# Residue replacements in a minibinder against PTS glucose transporter subunit IIA

The target is PTS glucose transporter subunit IIA from a Scrofimicrobium species.

Target sequence: MSRDFILEAPVRGTVSPLAQVPDRAFADEMLGPGIALDPTDTGTVTVGAPAAGLIRTIHPHAFVLQVSPKLAALVHLGIDTYRAGADQFKMLIEPGRYVNRMEPIIEWNIDRTVESKFAPWVVVTILGFHTDEMSLTPAVEYGDRVCPGQQILQLHCDQD

Starting binder: RRVKVRITKKQFRRIAEKPWLGEELDDEELSVLPEEVRKIIEFFPSRESVEVDGDYVNLYVDV

Computed backbone of the complex, before any changes:
Amino acid sequence: MSRDFILEAPVRGTVSPLAQVPDRAFADEMLGPGIALDPTDTGTVTVGAPAAGLIRTIHPHAFVLQVSPKLAALVHLGIDTYRAGADQFKMLIEPGRYVNRMEPIIEWNIDRTVESKFAPWVVVTILGFHTDEMSLTPAVEYGDRVCPGQQILQLHCDQD
Amino acid sequence: RRVKVRITKKQFRRIAEKPWLGEELDDEELSVLPEEVRKIIEFFPSRESVEVDGDYVNLYVDV
Repeated sequence: MSRDFILEAPVRGTVSPLAQVPDRAFADEMLGPGIALDPTDTGTVTVGAPAAGLIRTIHPHAFVLQVSPKLAALVHLGIDTYRAGADQFKMLIEPGRYVNRMEPIIEWNIDRTVESKFAPWVVVTILGFHTDEMSLTPAVEYGDRVCPGQQILQLHCDQD
Repeated sequence: RRVKVRITKKQFRRIAEKPWLGEELDDEELSVLPEEVRKIIEFFPSRESVEVDGDYVNLYVDV
């Protein structure tokens, strides 16, 4: 039996292709296919879980959500932001916790990130993506503005 | 000091994804990395650390 999964926008922003992100690993889909969001909020925002699932790993600037045995989504906040220090981020969830859709995961001071000269792109990608068993369809168009909880990606997984 | 590591895109994807998933690299995966790089593997990808060249990736790692 095949399964469909919906991922939702973790932040408010404008939808952009991964190819526009100034990081070759993301832009060339080396950490999987997905989309980017150019955040439109200022100040401190709450980054929500894009689906229900298990927080498999979490860092100040990123987390991995295990949605199903075959679906793990990486949510990455900003570019090169592992260098930004933890004062721009507050992790709200411990690894190993199960979370609901849009449950607060990280509080992020976007203004501080931009002031520190980091690009604030939010990247949502599928880790372990396998074209023989999975397909990914955007639920939005490039240039669309989305709100937290709005559907952005649909993943179809074959049964196994 | 900066070390250059050249691996295939397929090797890079495996090595890059596992730390995000909380998994340890096995001996085969580690074997493509210089010993001095292995201890800092959890800090990539970085925009300044990765250069794409066809089916290959050049990693530049400060050790």

All structures and binding effects described here are computed predictions, not measurements.

## R13V and V52T

With R13V and V52T, the modelled interaction is essentially unchanged. In the binder's first helix, Arg13 only grazes target Glu29 and Met30, whereas valine rests against Met30. In the second strand, threonine has much the same shape as Val52 and keeps its contact with target Arg24. The starting design remains the incumbent, the best so far.

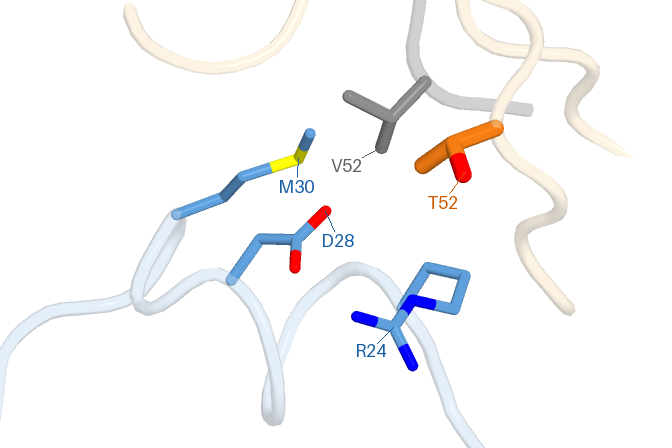
V52T beside target Arg24, Asp28 and Met30, with the old side chain gray, the new one orange and the target's residues blue. These views use one predicted model apiece and draw its polar contacts as dashes; only those that persist from model to model count as bonds in the text.

## E23D and S46Y

These two loop replacements are expected to reduce affinity. The shortened acid at binder position 23 keeps its salt bridge to target Arg56. Tyr46 exchanges serine's glancing contact with target Tyr82 for contacts with the target's Asp23 and Ala25, hydrogen bonding to the former. Meanwhile, binder Leu21 stops leaning on Arg56, a loss that may outweigh the gains. Neither replacement is kept.

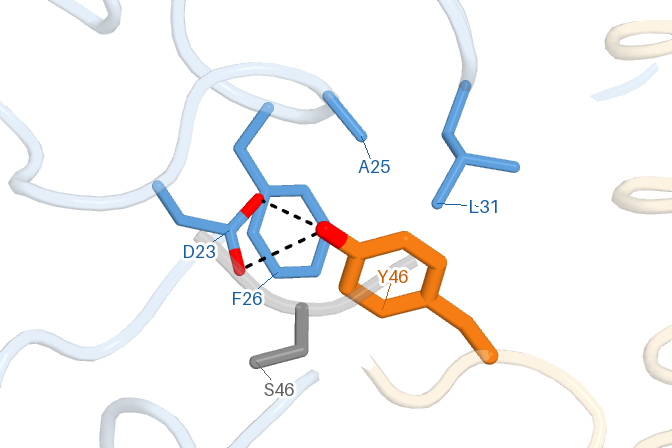
S46Y near target Asp23, Ala25, Phe26 and Leu31, with the old binder laid onto the new pose.

## W20F and F43M

The mutant carrying W20F and F43M is far less likely to bind, by the model, and cannot be placed reliably on the target. Binder Trp20, in the first helix, lies against target Leu31, His59, Ala62, Val64, Leu74 and His76, while its backbone hydrogen bonds to Thr57. Phenylalanine probably cannot cover this broad, largely nonpolar patch. Binder Phe43 has no lasting target contact, though replacing it could disturb the fold. The incumbent stays.

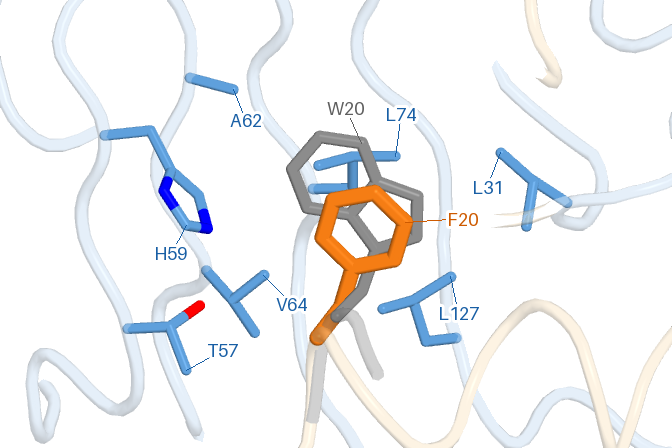
W20F among target Leu31, Thr57, His59, Ala62, Val64, Leu74 and Leu127.

## A16L and R47K

The modelled interaction gets weaker with A16L and R47K. Leu16 meets target Leu31 more fully than alanine does, and Lys47 brushes target Pro22 and Asp23 from a loop position that had no steady partner. Binder Phe43 and Phe44 also gain contacts, but Leu21 again comes away from target Arg56. The added contacts evidently do not compensate, and the pair is dropped.

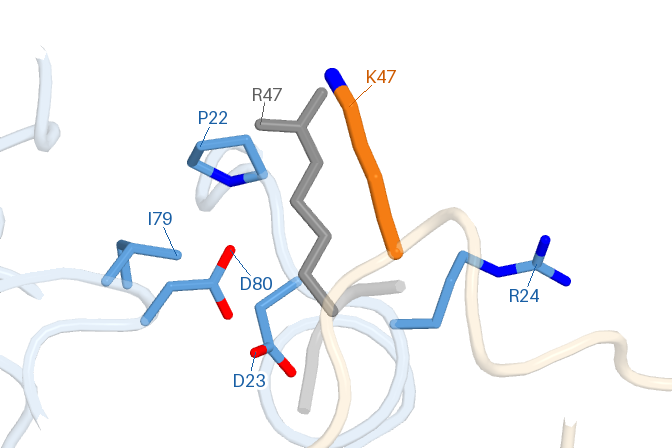
R47K near target Pro22, Asp23, Arg24, Ile79 and Asp80.

## S46D and E48Y

Together, S46D and E48Y are expected to enhance affinity greatly. Where binder Ser46 only skims target Tyr82, aspartate hydrogen bonds to target His61 and His76, a natural pairing of a carboxylate with imidazole donors. Tyr48, in the second strand, lightly touches Tyr82, whereas the glutamate had no stable contact. Binder Arg47 and Asp62 now engage Tyr82 too, the latter through a hydrogen bond.

The histidine bonds are the most persuasive explanation, although the two replacements are not separated. This mutant becomes the incumbent.

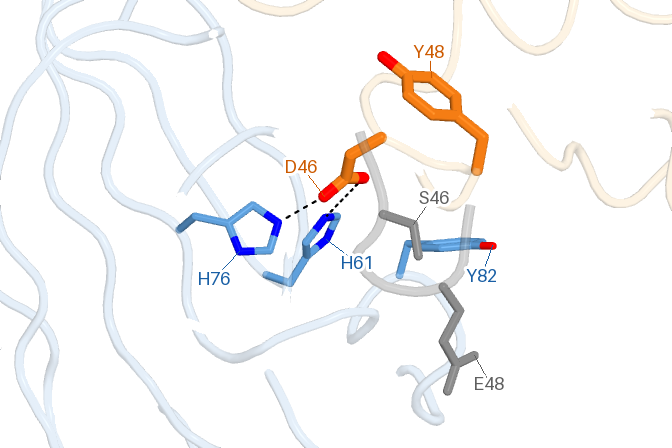
S46D and E48Y with target His61, His76 and Tyr82, the old binder laid onto the new pose.

## L21A and I40T

Predicted binding weakens with L21A and I40T. Binder Leu21, in the first helix, lies against target Arg56 and Leu127. Alanine keeps the backbone hydrogen bond to Arg56 but is too short for those side-chain contacts. Binder Asp46 also loses its bond to target His76. Position 40 stays clear of the target, so the missing leucine is the likelier cause. Both are discarded.

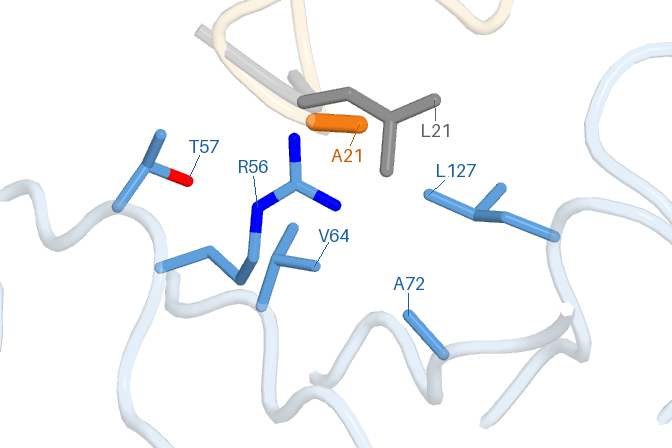
L21A beside target Arg56, Thr57, Val64, Ala72 and Leu127.

## L21A and V50I

Pairing L21A with V50I makes the modelled interaction much weaker. Ile50, in the binder's second strand, touches target Ala25 just as valine does. Ala21 again keeps only its backbone bond, and binder Glu23 loses its salt bridge to target Arg56, suggesting that leucine helps hold the arginine in position. The incumbent is unchanged.

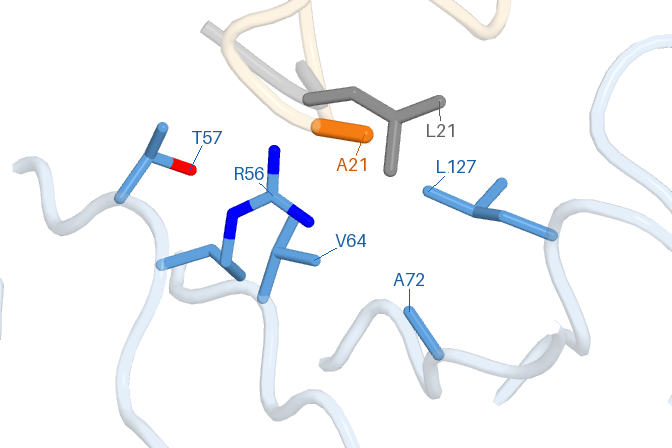
L21A with target Arg56, Thr57, Val64, Ala72 and Leu127 around it.

## K10E and L21A

K10E with L21A is expected to reduce affinity sharply. Neither lysine nor glutamate at binder position 10 holds a target contact. The leucine's contacts and the salt bridge from binder Glu23 to target Arg56 disappear, and new links from binder Lys9 and Arg13 to target Asp28 apparently cannot make up for them. This mutant is set aside.

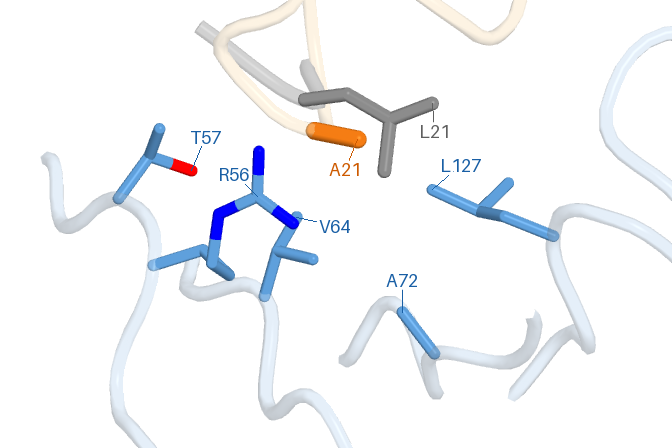
L21A facing target Arg56, Thr57, Val64, Ala72 and Leu127.

## A16S and L21V

By the model, A16S and L21V leave the binder far less likely to bind, with no dependable placement to inspect. Valine is nonpolar but shorter than leucine, so it may fail to span target Arg56 and Leu127. Serine puts a polar group near target Leu31, and both replacements favor a helix less than the originals. Neither is carried forward.

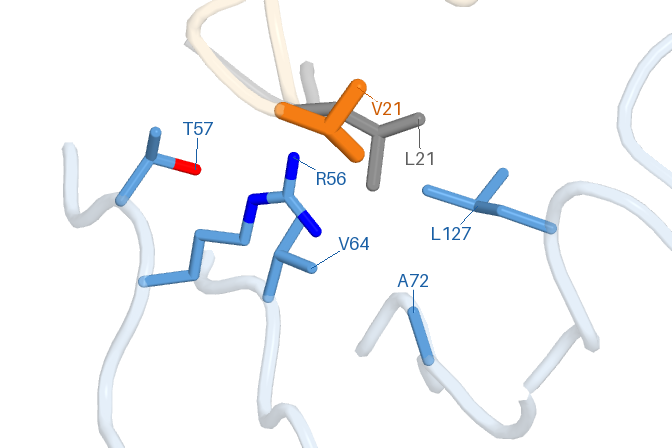
L21V laid onto the earlier design's pose, near target Arg56, Thr57, Val64, Ala72 and Leu127.

## A16W and E17I

The modelled interaction gets stronger with A16W and E17I. Binder Glu17 touches target Leu127 and hydrogen bonds to the backbone of Gly128. Isoleucine gives up that bond but contacts both Leu31 and Leu127, plausibly a better match for two greasy side chains. Trp16, despite its size, only grazes Leu31.

Nearby contacts shift: binder Phe12 reaches target Leu31 as Trp20 leaves it, and Arg13 trades side-chain contact with target Met30 for hydrogen bonds to the Glu29 and Met30 backbone. The credit belongs to the pair, and this mutant is the new incumbent.

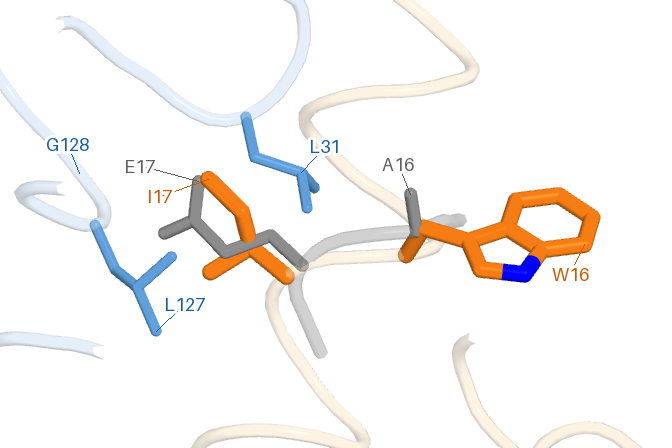
E17I and A16W beside target Leu31, Leu127 and Gly128.

## I17Q and K39E

A large loss of predicted affinity follows I17Q and K39E. Gln17 stays against target Leu127 but loses Leu31, and binder Arg13 loses its bonds to the target backbone. Position 39, in the third helix, has no steady target contact, though reversing its charge could act indirectly. The contacts cannot apportion the loss, and the incumbent stays.

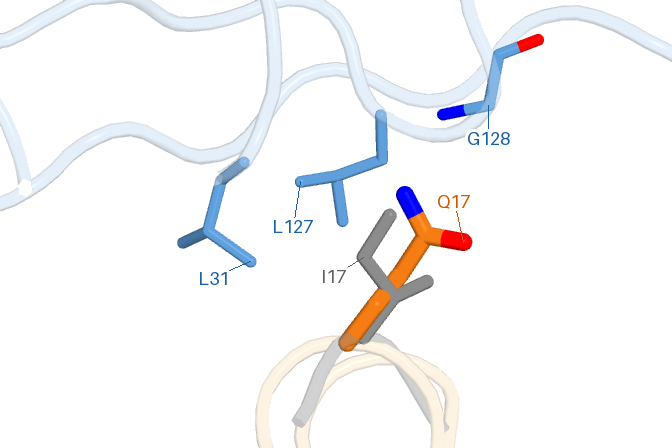
I17Q near target Leu31, Leu127 and Gly128.

## L21A and V50I with Trp16 and Ile17

On the current incumbent, L21A and V50I again make the modelled interaction much weaker. Leucine's side-chain contacts go, along with binder Glu23's salt bridge to target Arg56 and Ile17's contact with Leu127. Binder Val50 here rests on target Arg24 and Met30, whereas isoleucine merely brushes Ala25, so both replacements may contribute. Neither is kept.

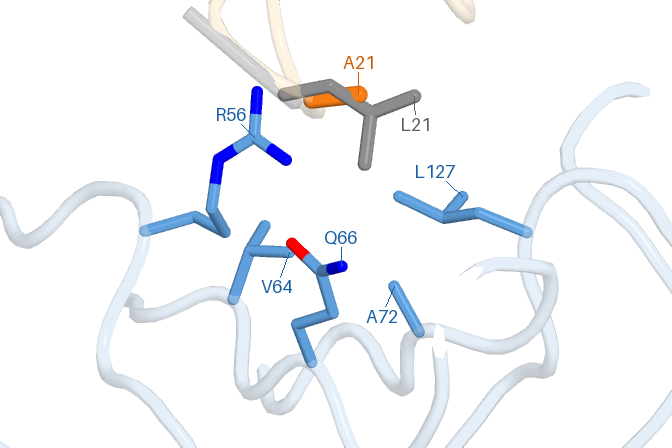
L21A beside target Arg56, Val64, Gln66, Ala72 and Leu127.

## I17Q and L21A

Combining I17Q and L21A is expected to reduce affinity severely. Gln17 looks well accommodated, touching target Leu31 and Leu127 and hydrogen bonding to the Gly128 backbone. Ala21 shows its familiar deficit, binder Glu23 parts from target Arg56, and Arg13's bonds to the target backbone are lost. The alanine is the stronger suspect, and the incumbent holds.

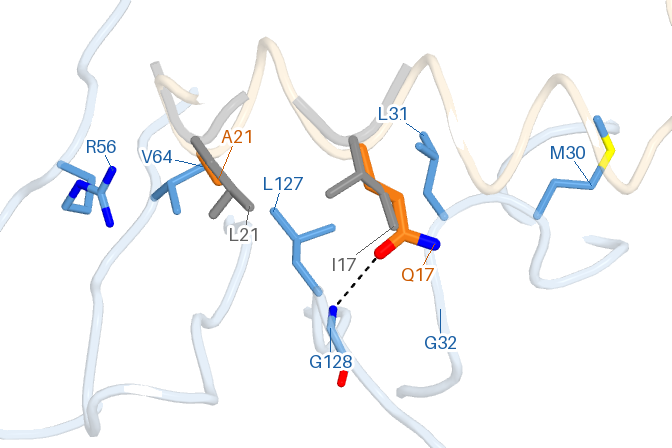
L21A and I17Q among target Met30, Leu31, Gly32, Arg56, Val64, Leu127 and Gly128.

## W16G and E24P

With W16G and E24P, the design is less likely to bind, by the model. Position 16 still only skims target Leu31, and loop position 24 has no steady partner. However, binder Arg13 loses its bonds to the target backbone and Ile17 leaves target Leu127. Glycine may loosen the helix that presents both. The pair is dropped.

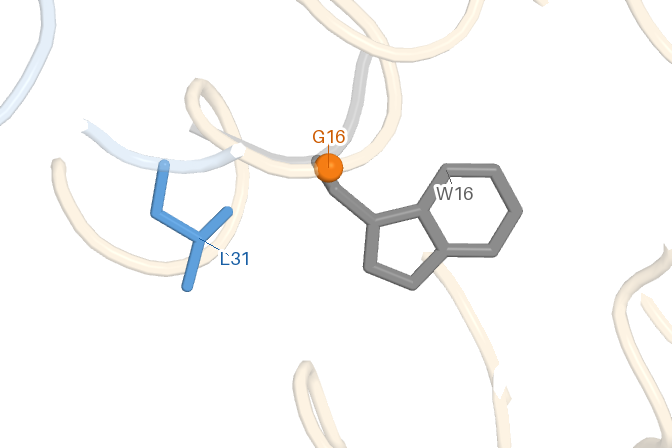
W16G next to target Leu31.

## I17Q and E24P

Predicted affinity holds about level with I17Q and E24P. Gln17 exchanges isoleucine's contacts with the target leucines for a hydrogen bond to the Gly128 backbone, apparently an even trade, and Pro24 stays off the target. Since both are tolerated here, suspicion for the earlier losses shifts toward K39E and W16G, without proving either responsible. The incumbent remains.

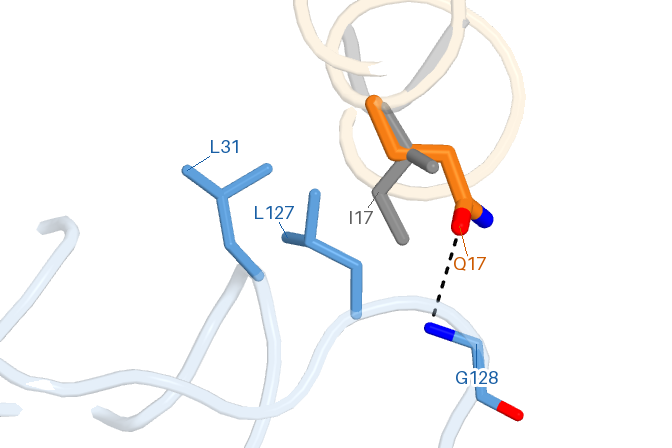
I17Q with target Leu31, Leu127 and Gly128.

## F12Q and D46A

The modelled interaction gets far weaker with F12Q and D46A. Gln12 keeps phenylalanine's contact with target Met30 but not Leu31. Ala46 cannot hydrogen bond to target His61 or His76 and hardly reaches Tyr82. The result fits an important role for the aspartate, but losing the aromatic ring could matter too. Both are rejected.

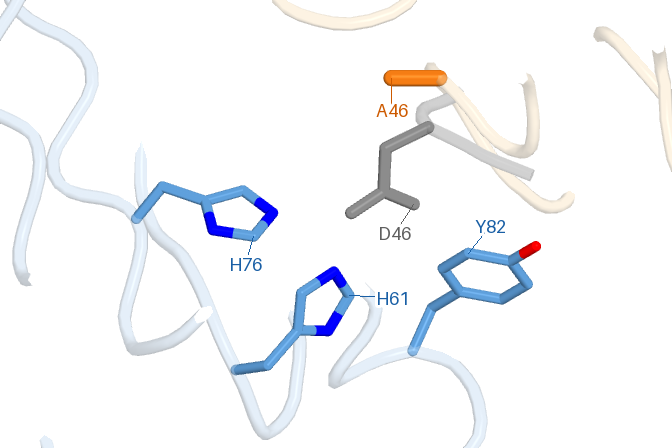
D46A facing target His61, His76 and Tyr82.

## R13Q and R47N

R13Q and R47N leave predicted binding much as it was. Gln13 loses arginine's bonds to the backbone of target Glu29 and Met30, while Asn47 keeps the contact with target Tyr82 and adds a hydrogen bond to it. Either these effects cancel or both are small. The incumbent is retained.

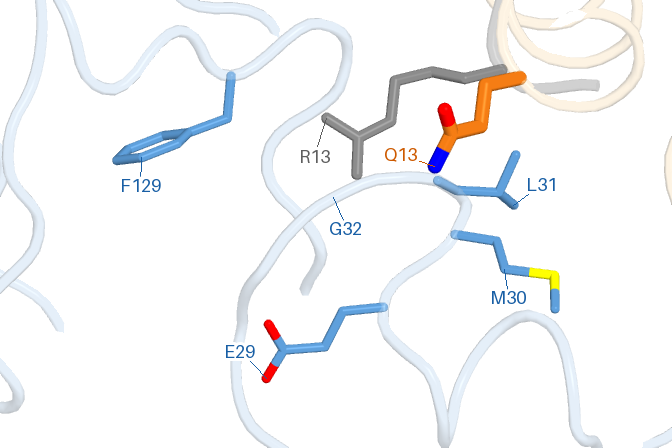
R13Q near target Glu29, Met30, Leu31, Gly32 and Phe129.

## L21F and V52F

The mutant with L21F and V52F is much less likely to bind, by the model, and yields no trustworthy complex. An aromatic ring may be too bulky for leucine's place against target Arg56 and Leu127, or for valine's against Arg24. Without a reliable structure, the cause stays open. Neither is kept.

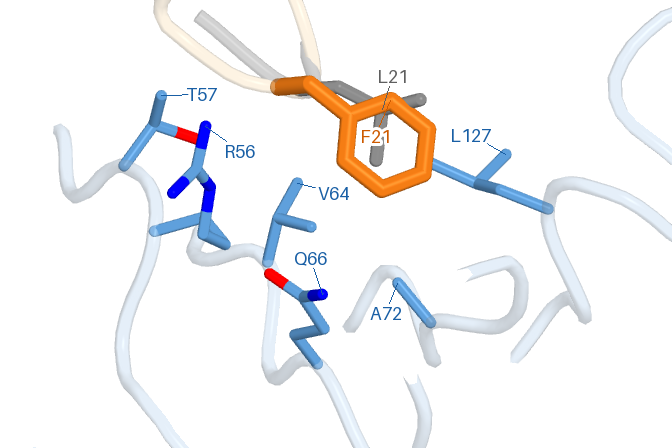
L21F beside target Arg56, Thr57, Val64, Gln66, Ala72 and Leu127.

## The final design

The best design carries S46D, E48Y, A16W and E17I. It is predicted to bind far more strongly than the starting binder, and its interface is modelled with confidence.

Final binder: RRVKVRITKKQFRRIWIKPWLGEELDDEELSVLPEEVRKIIEFFPDRYSVEVDGDYVNLYVDV

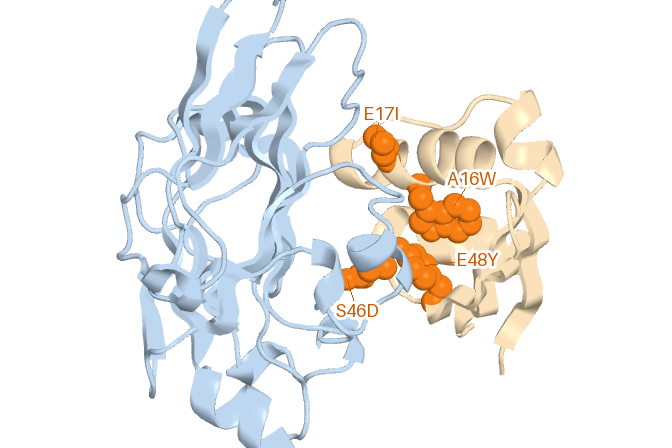
The whole final complex, with the target pale blue, the binder pale orange and the side chains that differ from the start as orange spheres.

## What the target wants from a binder

The predictions favor a helix with large nonpolar side chains: Trp20 over target His59, Ala62, Val64, Leu74 and His76, Phe12 against Met30 and Leu31, and Leu21 against Arg56 and Leu127, with Glu23 forming a salt bridge to Arg56. Leu21 has the most consistent support, since every mutant replacing it, whether with a smaller or a larger residue, is predicted to bind more weakly, although none changes it alone.

They also favor a short acid at binder position 46 for target His61 and His76, with Arg47 and Asp62 around Tyr82 and Asp62 pairing with Arg83. Valines at 50 and 57 and Tyr48 complete the contact along target Arg24, Ala25 and Met30. Position 17 accepts isoleucine for the target leucines or, in one pairing, glutamine for the Gly128 backbone, while 13 and 47 allow some variation and 52 suits valine or threonine.

The changes to avoid, judging from paired replacements, are shrinking Trp20, replacing Leu21, removing Phe12 or Asp46, and putting glycine at position 16. Reversing the charge at 39 also deserves caution, even though that residue has no steady contact with the target.